# Tuning a minibinder against a Prevotella glutamate ligase domain

The target is a glutamate ligase domain-containing protein from Prevotella, and this sequence may be just one domain of it: VVDAYNANPSSMAAAIENFRLMSVDNKMAILGDMRELGEATAEEHQKVVDLLVAAGITNVWLVGEDFGKTVTTFKKFKDVEEVKAEITRCQPKNHYILIKGSNGTKLYELPELL

The starting design is a 66-residue minibinder: QEEEERRRRRRYLMIVRDDDGNTYYKYFYDGKEVFYDPNGEEISEEEFEFLLENEIDELEILIPIN

Co-folded model of the target and the binder:
């Protein structure tokens, strides 16, 4: 039933590594803020950004206030509504897309637009 | 017209997890939806939407061809 993907989606780092290993073209990641990180929030979000760079995943959209504070050239969005506006303006096409984040980011609203 | 065409081809897998680590699944393909609980048993759309709005902590979605 769940053979299409690694069954442990709870770790951002694990999801990124699995995505890196996929033999697919035109990878794109849309990542939303993680929660319940307390004092580690800034550090953990920067680690994810650095991991994506190291993995060679460059087509990345970051969503939320915490990812917004990271040091990166990846495209940043305040919230899911800004992401929707960009999709409407310039529809991503022919991408293999990973979307991941806390449920409060509302990124579950994106697949119907993609 | 473009949106209609895209809707007909849309496929994705949504994986959501609650605070207890229970994983639920939504598979969307060719305008059809099916939902599963942690045991692989089919659940209704209403049950999945209730979980999504009330119990789910994190999500992961894979769109293999958009």
């Amino acid at each position: 039933v769940v053979d299409a993907y690694n069954a442990n989606p709870s770790s951002m780092a694990a999801a990124i590594e699995n995505f890196r290993l996929m033999s697919v073209d035109n990878k794109m990641a849309i990542l939303g803020d993680m929660r319940e990180l307390g004092e580690a929030t800034a550090e953990e979000h920067q680690k994810v950004v650095d991991l994506l760079v190291a993995a060679g995943i460059t087509n990345v959209w970051l969503v939320g206030e915490d990812f917004g504070k990271t040091v990166t050239t990846f495209k940043k969005f305040k919230d899911v509504e800004e992401v929707k506006a960009e999709i409407t303006r310039c529809q991503p096409k022919n991408h293999y897309i990973l979307i991941k984040g806390s449920n409060g980011t509302k990124l579950y609203e994106l697949p119907e637009l993609l | 017209q473009e949106e209609e065409e895209r809707r007909r081809r849309r496929r994705y897998l949504m994986i959501v997890r609650d605070d207890d680590g229970n994983t639920y699944y939504k598979y969307f393909y060719d305008g059809k939806e099916v939902f599963y609980d942690p045991n692989g048993e089919e659940i209704s759309e209403e049950e999945f939407e209730f979980l999504l709005e009330n119990e789910i902590d994190e999500l992961e979605i894979l769109i293999p061809i958009n």

The binder's fourth strand pairs with a target strand, making backbone hydrogen bonds to Ile97, Ile99 and Gly101. Beside these lie the target's Asn103 and a helical stretch carrying Leu107, Tyr108 and Pro111. Every structure and effect described here comes from computation, and no binding has been measured.

Each mutant is built on, and compared with, the template, meaning the best design so far.

## The ends of the pairing strand and the N-terminus

Problem: What does D57F/I65F, with a phenylalanine at each end of the pairing strand, do?

Solution: D57F/I65F leaves predicted affinity about the same, so the template stays. Binder Asp57 has a salt bridge to target Arg35 but also sits near the like-charged Glu36. Phe57 gives up the bridge, rests against Glu36 and keeps the backbone bond to target Asn103. Phe65 reaches target Val24 and Tyr96 and bonds to the His95 backbone, while binder Ile15 and Arg17 leave target Pro9. These exchanges may cancel.

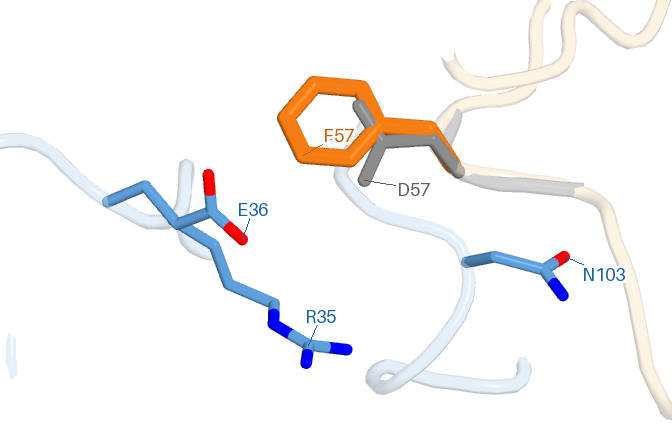
D57F beside target Arg35, Glu36 and Asn103, with the old side chain gray, the new one orange and target residues blue. In every panel, a dashed line is a polar contact in that particular model; the description keeps to bonds found in a majority of the models.

Problem: How does L52E/P64V, in the second helix and the pairing strand, fare?

Solution: L52E/P64V brings a large predicted loss and is dropped. Both positions keep their partners, 52 against target Tyr108 and 64 against target Tyr96, but the pose shifts and the first strand loses contact with target Pro9. A charged glutamate is plausibly a poor substitute for leucine against an aromatic ring, though Val64 may share the blame.

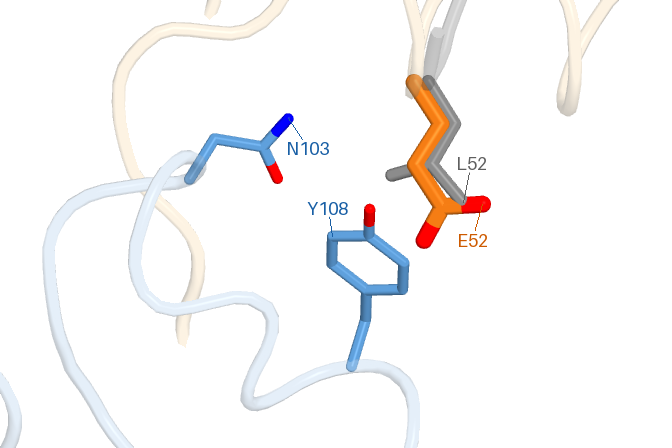
L52E with target Asn103 and Tyr108.

Problem: Does Q1E/E2T, at the binder's N-terminus, matter?

Solution: Q1E/E2T is predicted to boost binding and becomes the template. Neither position touches the target steadily, before or after, so the contacts do not explain the gain.

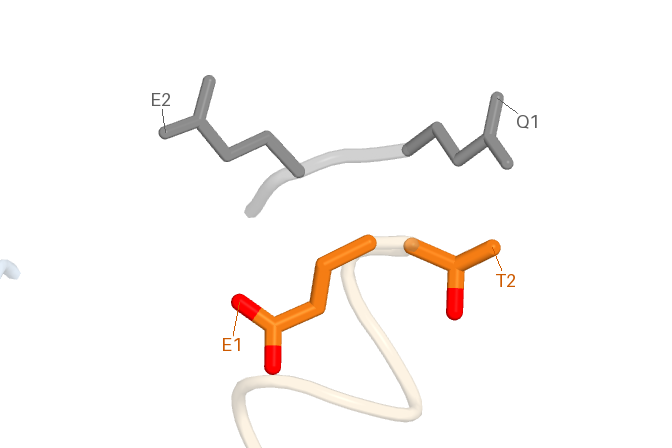
Q1E/E2T, with the old binder laid onto the new pose and no target residue near enough to draw.

Problem: What follows from T23S/D57P, in the second strand and the pairing strand?

Solution: With T23S/D57P, predicted affinity decreases sharply, and the template is unchanged. Position 23 has no lasting target contact in either form. Pro57 trades the salt bridge with target Arg35 for contact with Asn6 and retains the backbone bond to Asn103. Phe57 lacked that bridge too, so proline's rigid backbone is a likelier culprit, although T23S cannot be excluded.

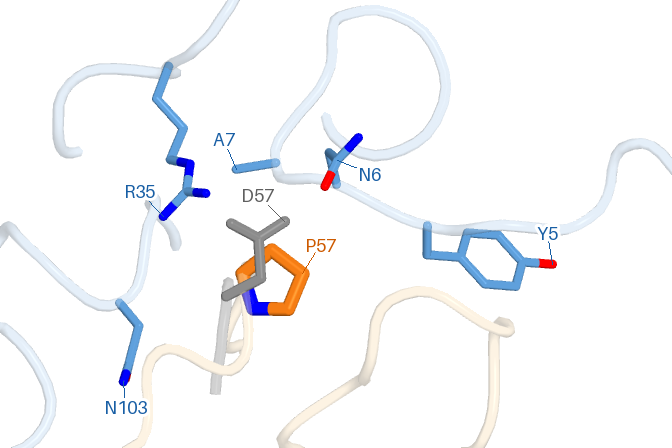
D57P near target Asn6, Arg35 and Asn103.

## Around target Tyr108 and Pro111

Problem: How does the interface respond to R10Q/L59I?

Solution: R10Q/L59I makes no real difference to predicted binding and is not kept. In the loop before the first strand, Gln10 reproduces the hydrogen bonds from Arg10 to the backbone of target Pro111 and Glu112. On the pairing strand, Ile59 loses touch with target Lys100 but still lies against Leu107 and Tyr108. Both replacements seem to preserve the chemistry that counts.

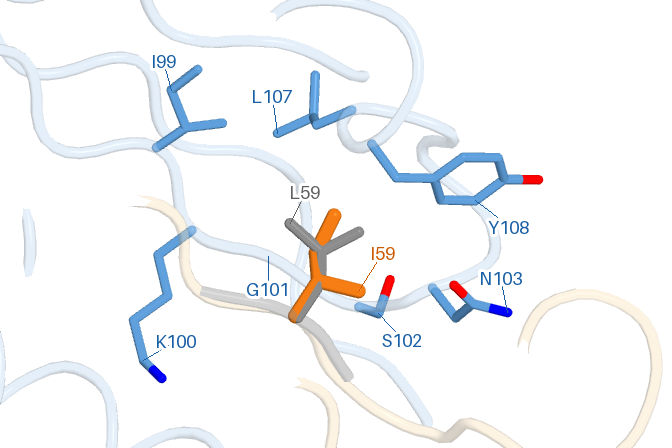
L59I among target Lys100, Gly101, Leu107 and Tyr108.

Problem: What is the effect of D20E/L52A?

Solution: D20E/L52A is predicted to diminish binding greatly and is discarded. Loop position 20 stays clear of the target. Leu52 covers target Tyr108 and makes a backbone hydrogen bond to Asn103, whereas the short Ala52 loses both and only grazes Asn103. Together with the Glu52 mutant, this suggests that the position needs a sizeable nonpolar side chain.

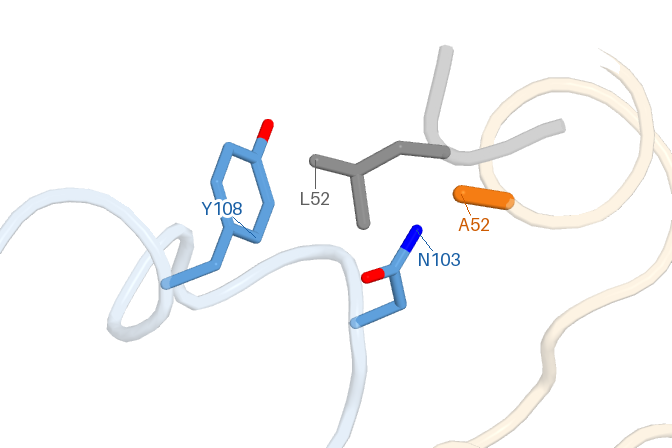
L52A next to target Asn103 and Tyr108.

Problem: Where does Y12N/E60L, in the first and fourth strands, lead?

Solution: Y12N/E60L gives a steep predicted loss, so the template holds. Binder Tyr12 rests on target Pro111, a favorable pairing of rings that Asn12 all but abandons. Leu60 keeps contact with target Leu98 and adds Pro9, but cannot form the salt bridge that Glu60 makes with Lys100. Binder Met14 and Leu59 also slip off target Tyr108 and Leu107, respectively. Either mutation could account for the loss.

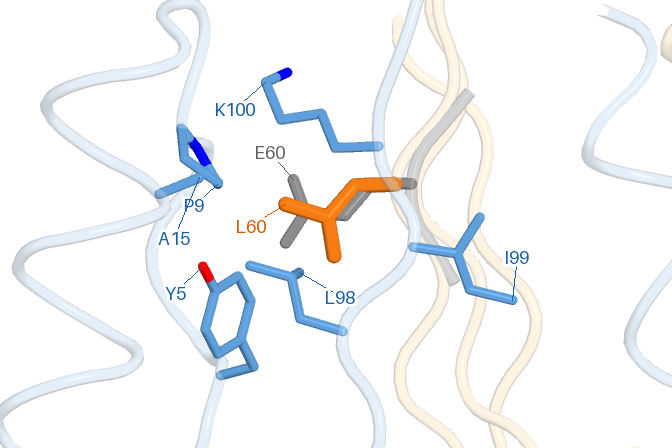
E60L with target Pro9, Leu98 and Lys100.

Problem: What do the two loop mutations R10M/D19N do?

Solution: For R10M/D19N, predicted affinity decreases, and the mutant is set aside. Position 19 makes no steady contact either way. Met10 still touches target Glu112, but the hydrogen bonds to the Pro111 and Glu112 backbone disappear. Since glutamine kept them without a penalty, hydrogen bonding may matter more here than charge.

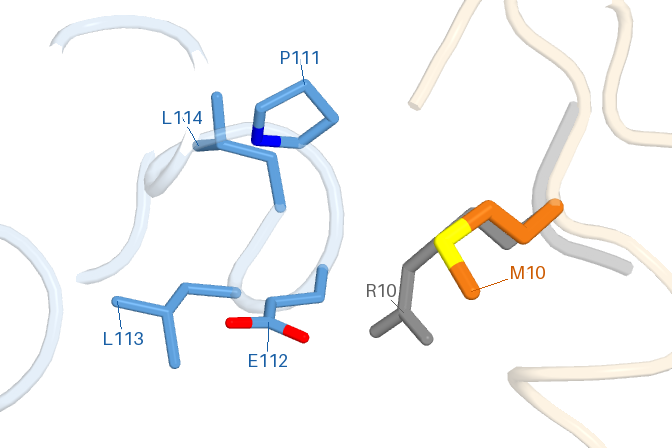
R10M beside target Pro111 and Glu112.

## Along the pairing strand

Problem: How does L62R/I65M compare with the template?

Solution: L62R/I65M is predicted to bind about as well, and the template remains. Leu62 sits on target Met22 and Leu98, while Arg62 leans on Tyr96 instead. Met65 makes firmer contact with target Asn94 than Ile65 does and gains a backbone bond to His95. Either position 62 is tolerant or the new contacts make up for the old.

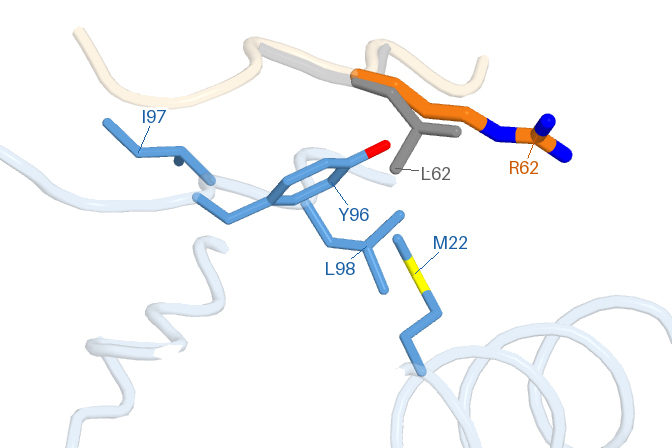
L62R among target Met22, Tyr96 and Leu98.

Problem: What happens with D19E/D57K, which reverses the charge at position 57?

Solution: D19E/D57K has little effect on predicted affinity and is not carried forward. Glu19, like Asp19, stays off the target. Lys57 loses both the salt bridge to target Arg35 and the unfavorable closeness to a like charge at Glu36, while the backbone bond to Asn103 persists. As with Phe57, the bridge appears dispensable.

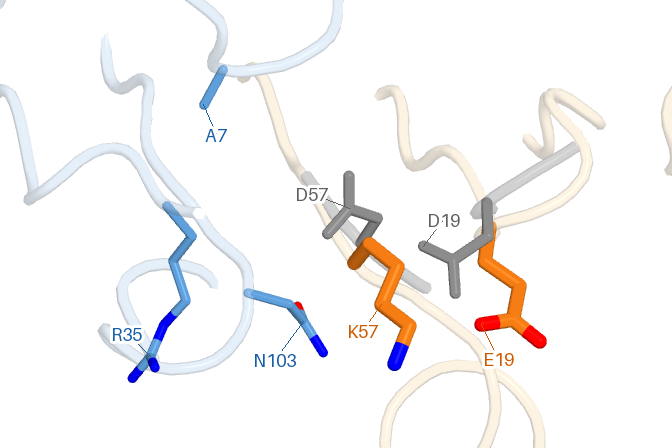
D57K/D19E, with target Ala7, Arg35 and Asn103.

Problem: And what of D57Q/E60R?

Solution: D57Q/E60R produces a large predicted loss and is dropped. Gln57 still hydrogen bonds to target Arg35 and Asn103. Arg60 lies against target Tyr5 and Leu98, but the salt bridge to Lys100 is gone, and an acid next to that lysine has become a base. Because position 57 has accepted phenylalanine and lysine, E60R is the likelier cause.

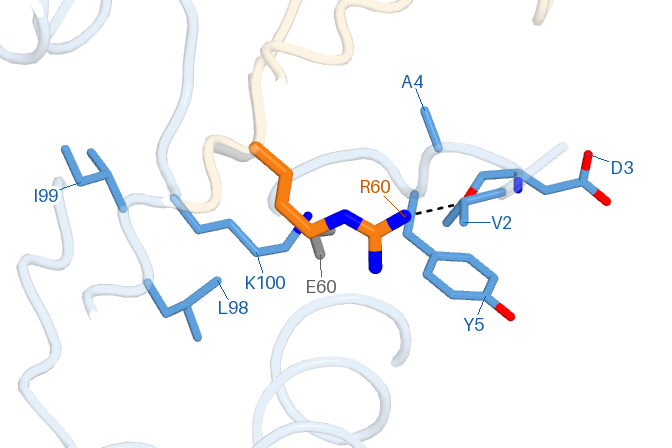
E60R near target Tyr5, Leu98 and Lys100.

Problem: How do the smaller side chains of L59T/I63V perform?

Solution: L59T/I63V is predicted to diminish binding, so the template stays. Both residues hold their backbone bonds, to target Gly101 and Ile97. However, Thr59 no longer reaches target Lys100, Leu107 or Tyr108, and Val63 keeps Leu114 but loses its packing against Ile97 and Pro111. Strand pairing alone seems insufficient without side chains that fill the neighboring hydrophobic surface.

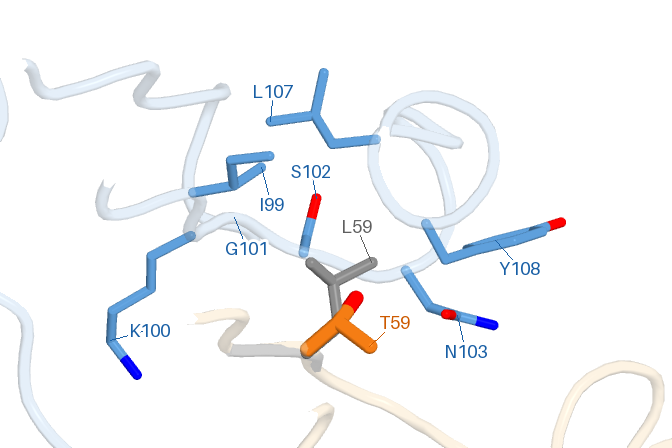
L59T with target Gly101, Leu107 and Tyr108.

Problem: What comes of I56F/I61A, which enlarges one side chain and shrinks another?

Solution: I56F/I61A lowers predicted affinity substantially and is discarded. Loop residue Ile56 lies against target Asn103 and bonds to it through the backbone, whereas Phe56 hardly meets it. Ala61 maintains the backbone bond to target Ile99, but lacks the reach to nestle against Ile99 and Pro111 as Ile61 does. A poor fit at 56 and a gap at 61 may both contribute.

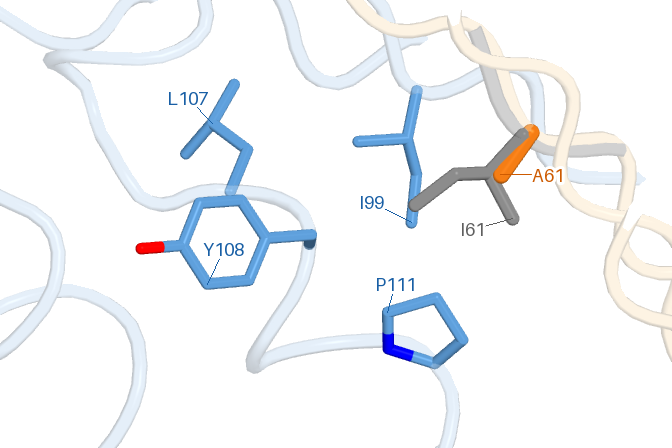
I61A facing target Ile99 and Pro111.

## The first strand and the wider interface

Problem: What does R17V/G21H, in the first two strands, change?

Solution: R17V/G21H leaves predicted binding essentially level and is not kept. Neither Arg17 nor Gly21 has a steady target contact in the template. Val17 now touches target Asn6 and His21 hydrogen bonds to it, but these peripheral contacts apparently add little.

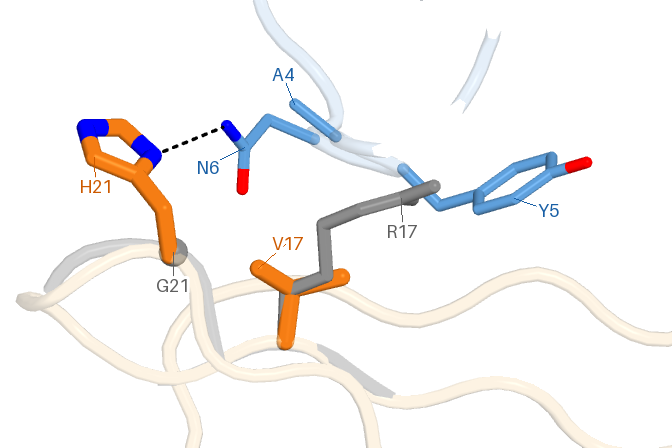
R17V/G21H near target Ala4, Tyr5 and Asn6.

Problem: How does the complex take R17K/I61R?

Solution: R17K/I61R causes a severe predicted loss and is dropped. The model cannot place this binder with confidence, so no new contacts can be read. Lysine is a mild substitution at 17, a position off the interface. Arg61 is the more probable cause, as it puts a long, charged side chain where isoleucine fits against the nonpolar target Ile99 and Pro111.

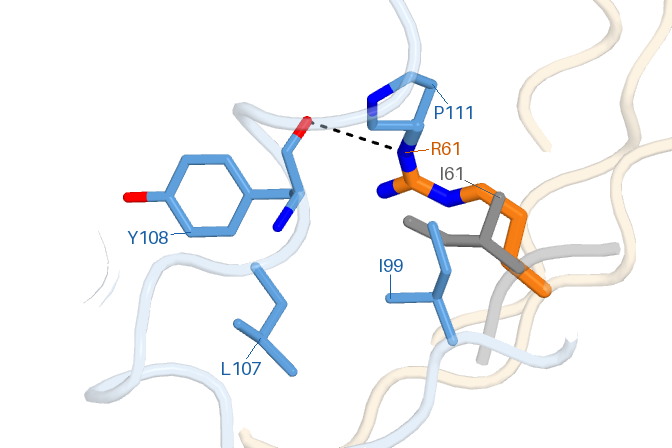
I61R with target Ile99, Leu107, Tyr108 and Pro111.

Problem: What is the result of R17T/P64K?

Solution: R17T/P64K yields a predicted gain and becomes the template. Thr17 only brushes target Pro9, and Lys64 lies on target Tyr96 as Pro64 did. Elsewhere, binder Glu3 gains a salt bridge to target Lys93 and Arg6 settles against Gln91 and Lys93, while Arg10 lets go of target Glu112 and Asn66 of Pro92. Removing proline may relax the strand, but Val64 appeared in a mutant that fared badly, and neither mutation here is tested alone.

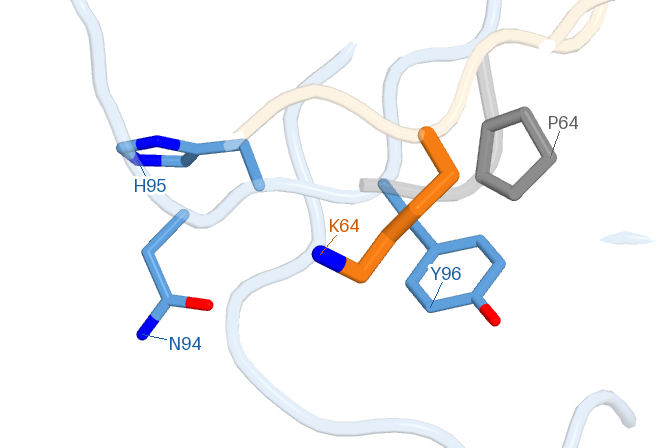
P64K beside target Asn94, His95 and Tyr96.

## The whole interface

The best design carries Q1E/E2T/R17T/P64K and shows a large predicted gain over the start, with a confidently modelled interface: ETEEERRRRRRYLMIVTDDDGNTYYKYFYDGKEVFYDPNGEEISEEEFEFLLENEIDELEILIKIN

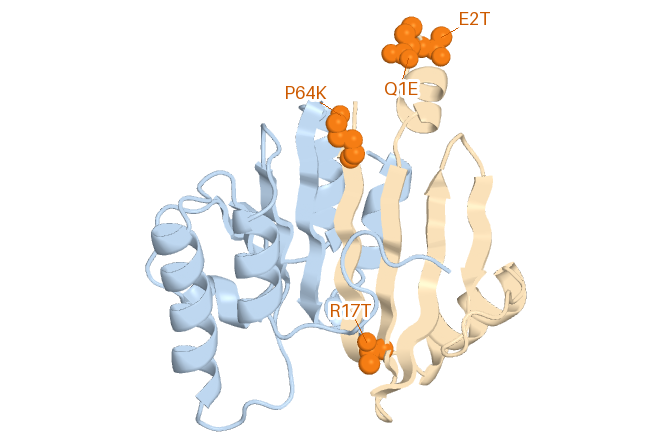
The final complex, with the target pale blue, the binder pale orange and side chains that differ from the start as orange spheres.

Because mutations come in pairs, the preferences of single positions are inferences. The predictions favor a binder strand that pairs with target Ile97, Ile99 and Gly101 and presents sizeable aliphatic side chains to the adjacent hydrophobic surface. That means leucine or isoleucine at 59 against target Leu107 and Tyr108, and isoleucine at 61 and 63 against target Pro111.

Around this core, they favor binder Leu52 on target Tyr108, Ile56 at target Asn103, Tyr12 on target Pro111, an acidic Glu60 opposite target Lys100, and a hydrogen bond donor at 10. Positions 62 and 65 look more forgiving, as does 57 apart from proline. The retained Glu1, Thr2, Thr17 and Lys64 accompany predicted gains, though their own contacts explain little.

The models argue against shrinking the nonpolar side chains at 52, 59, 61 and 63, putting a charge at 52 or 61, and giving up the acid at 60.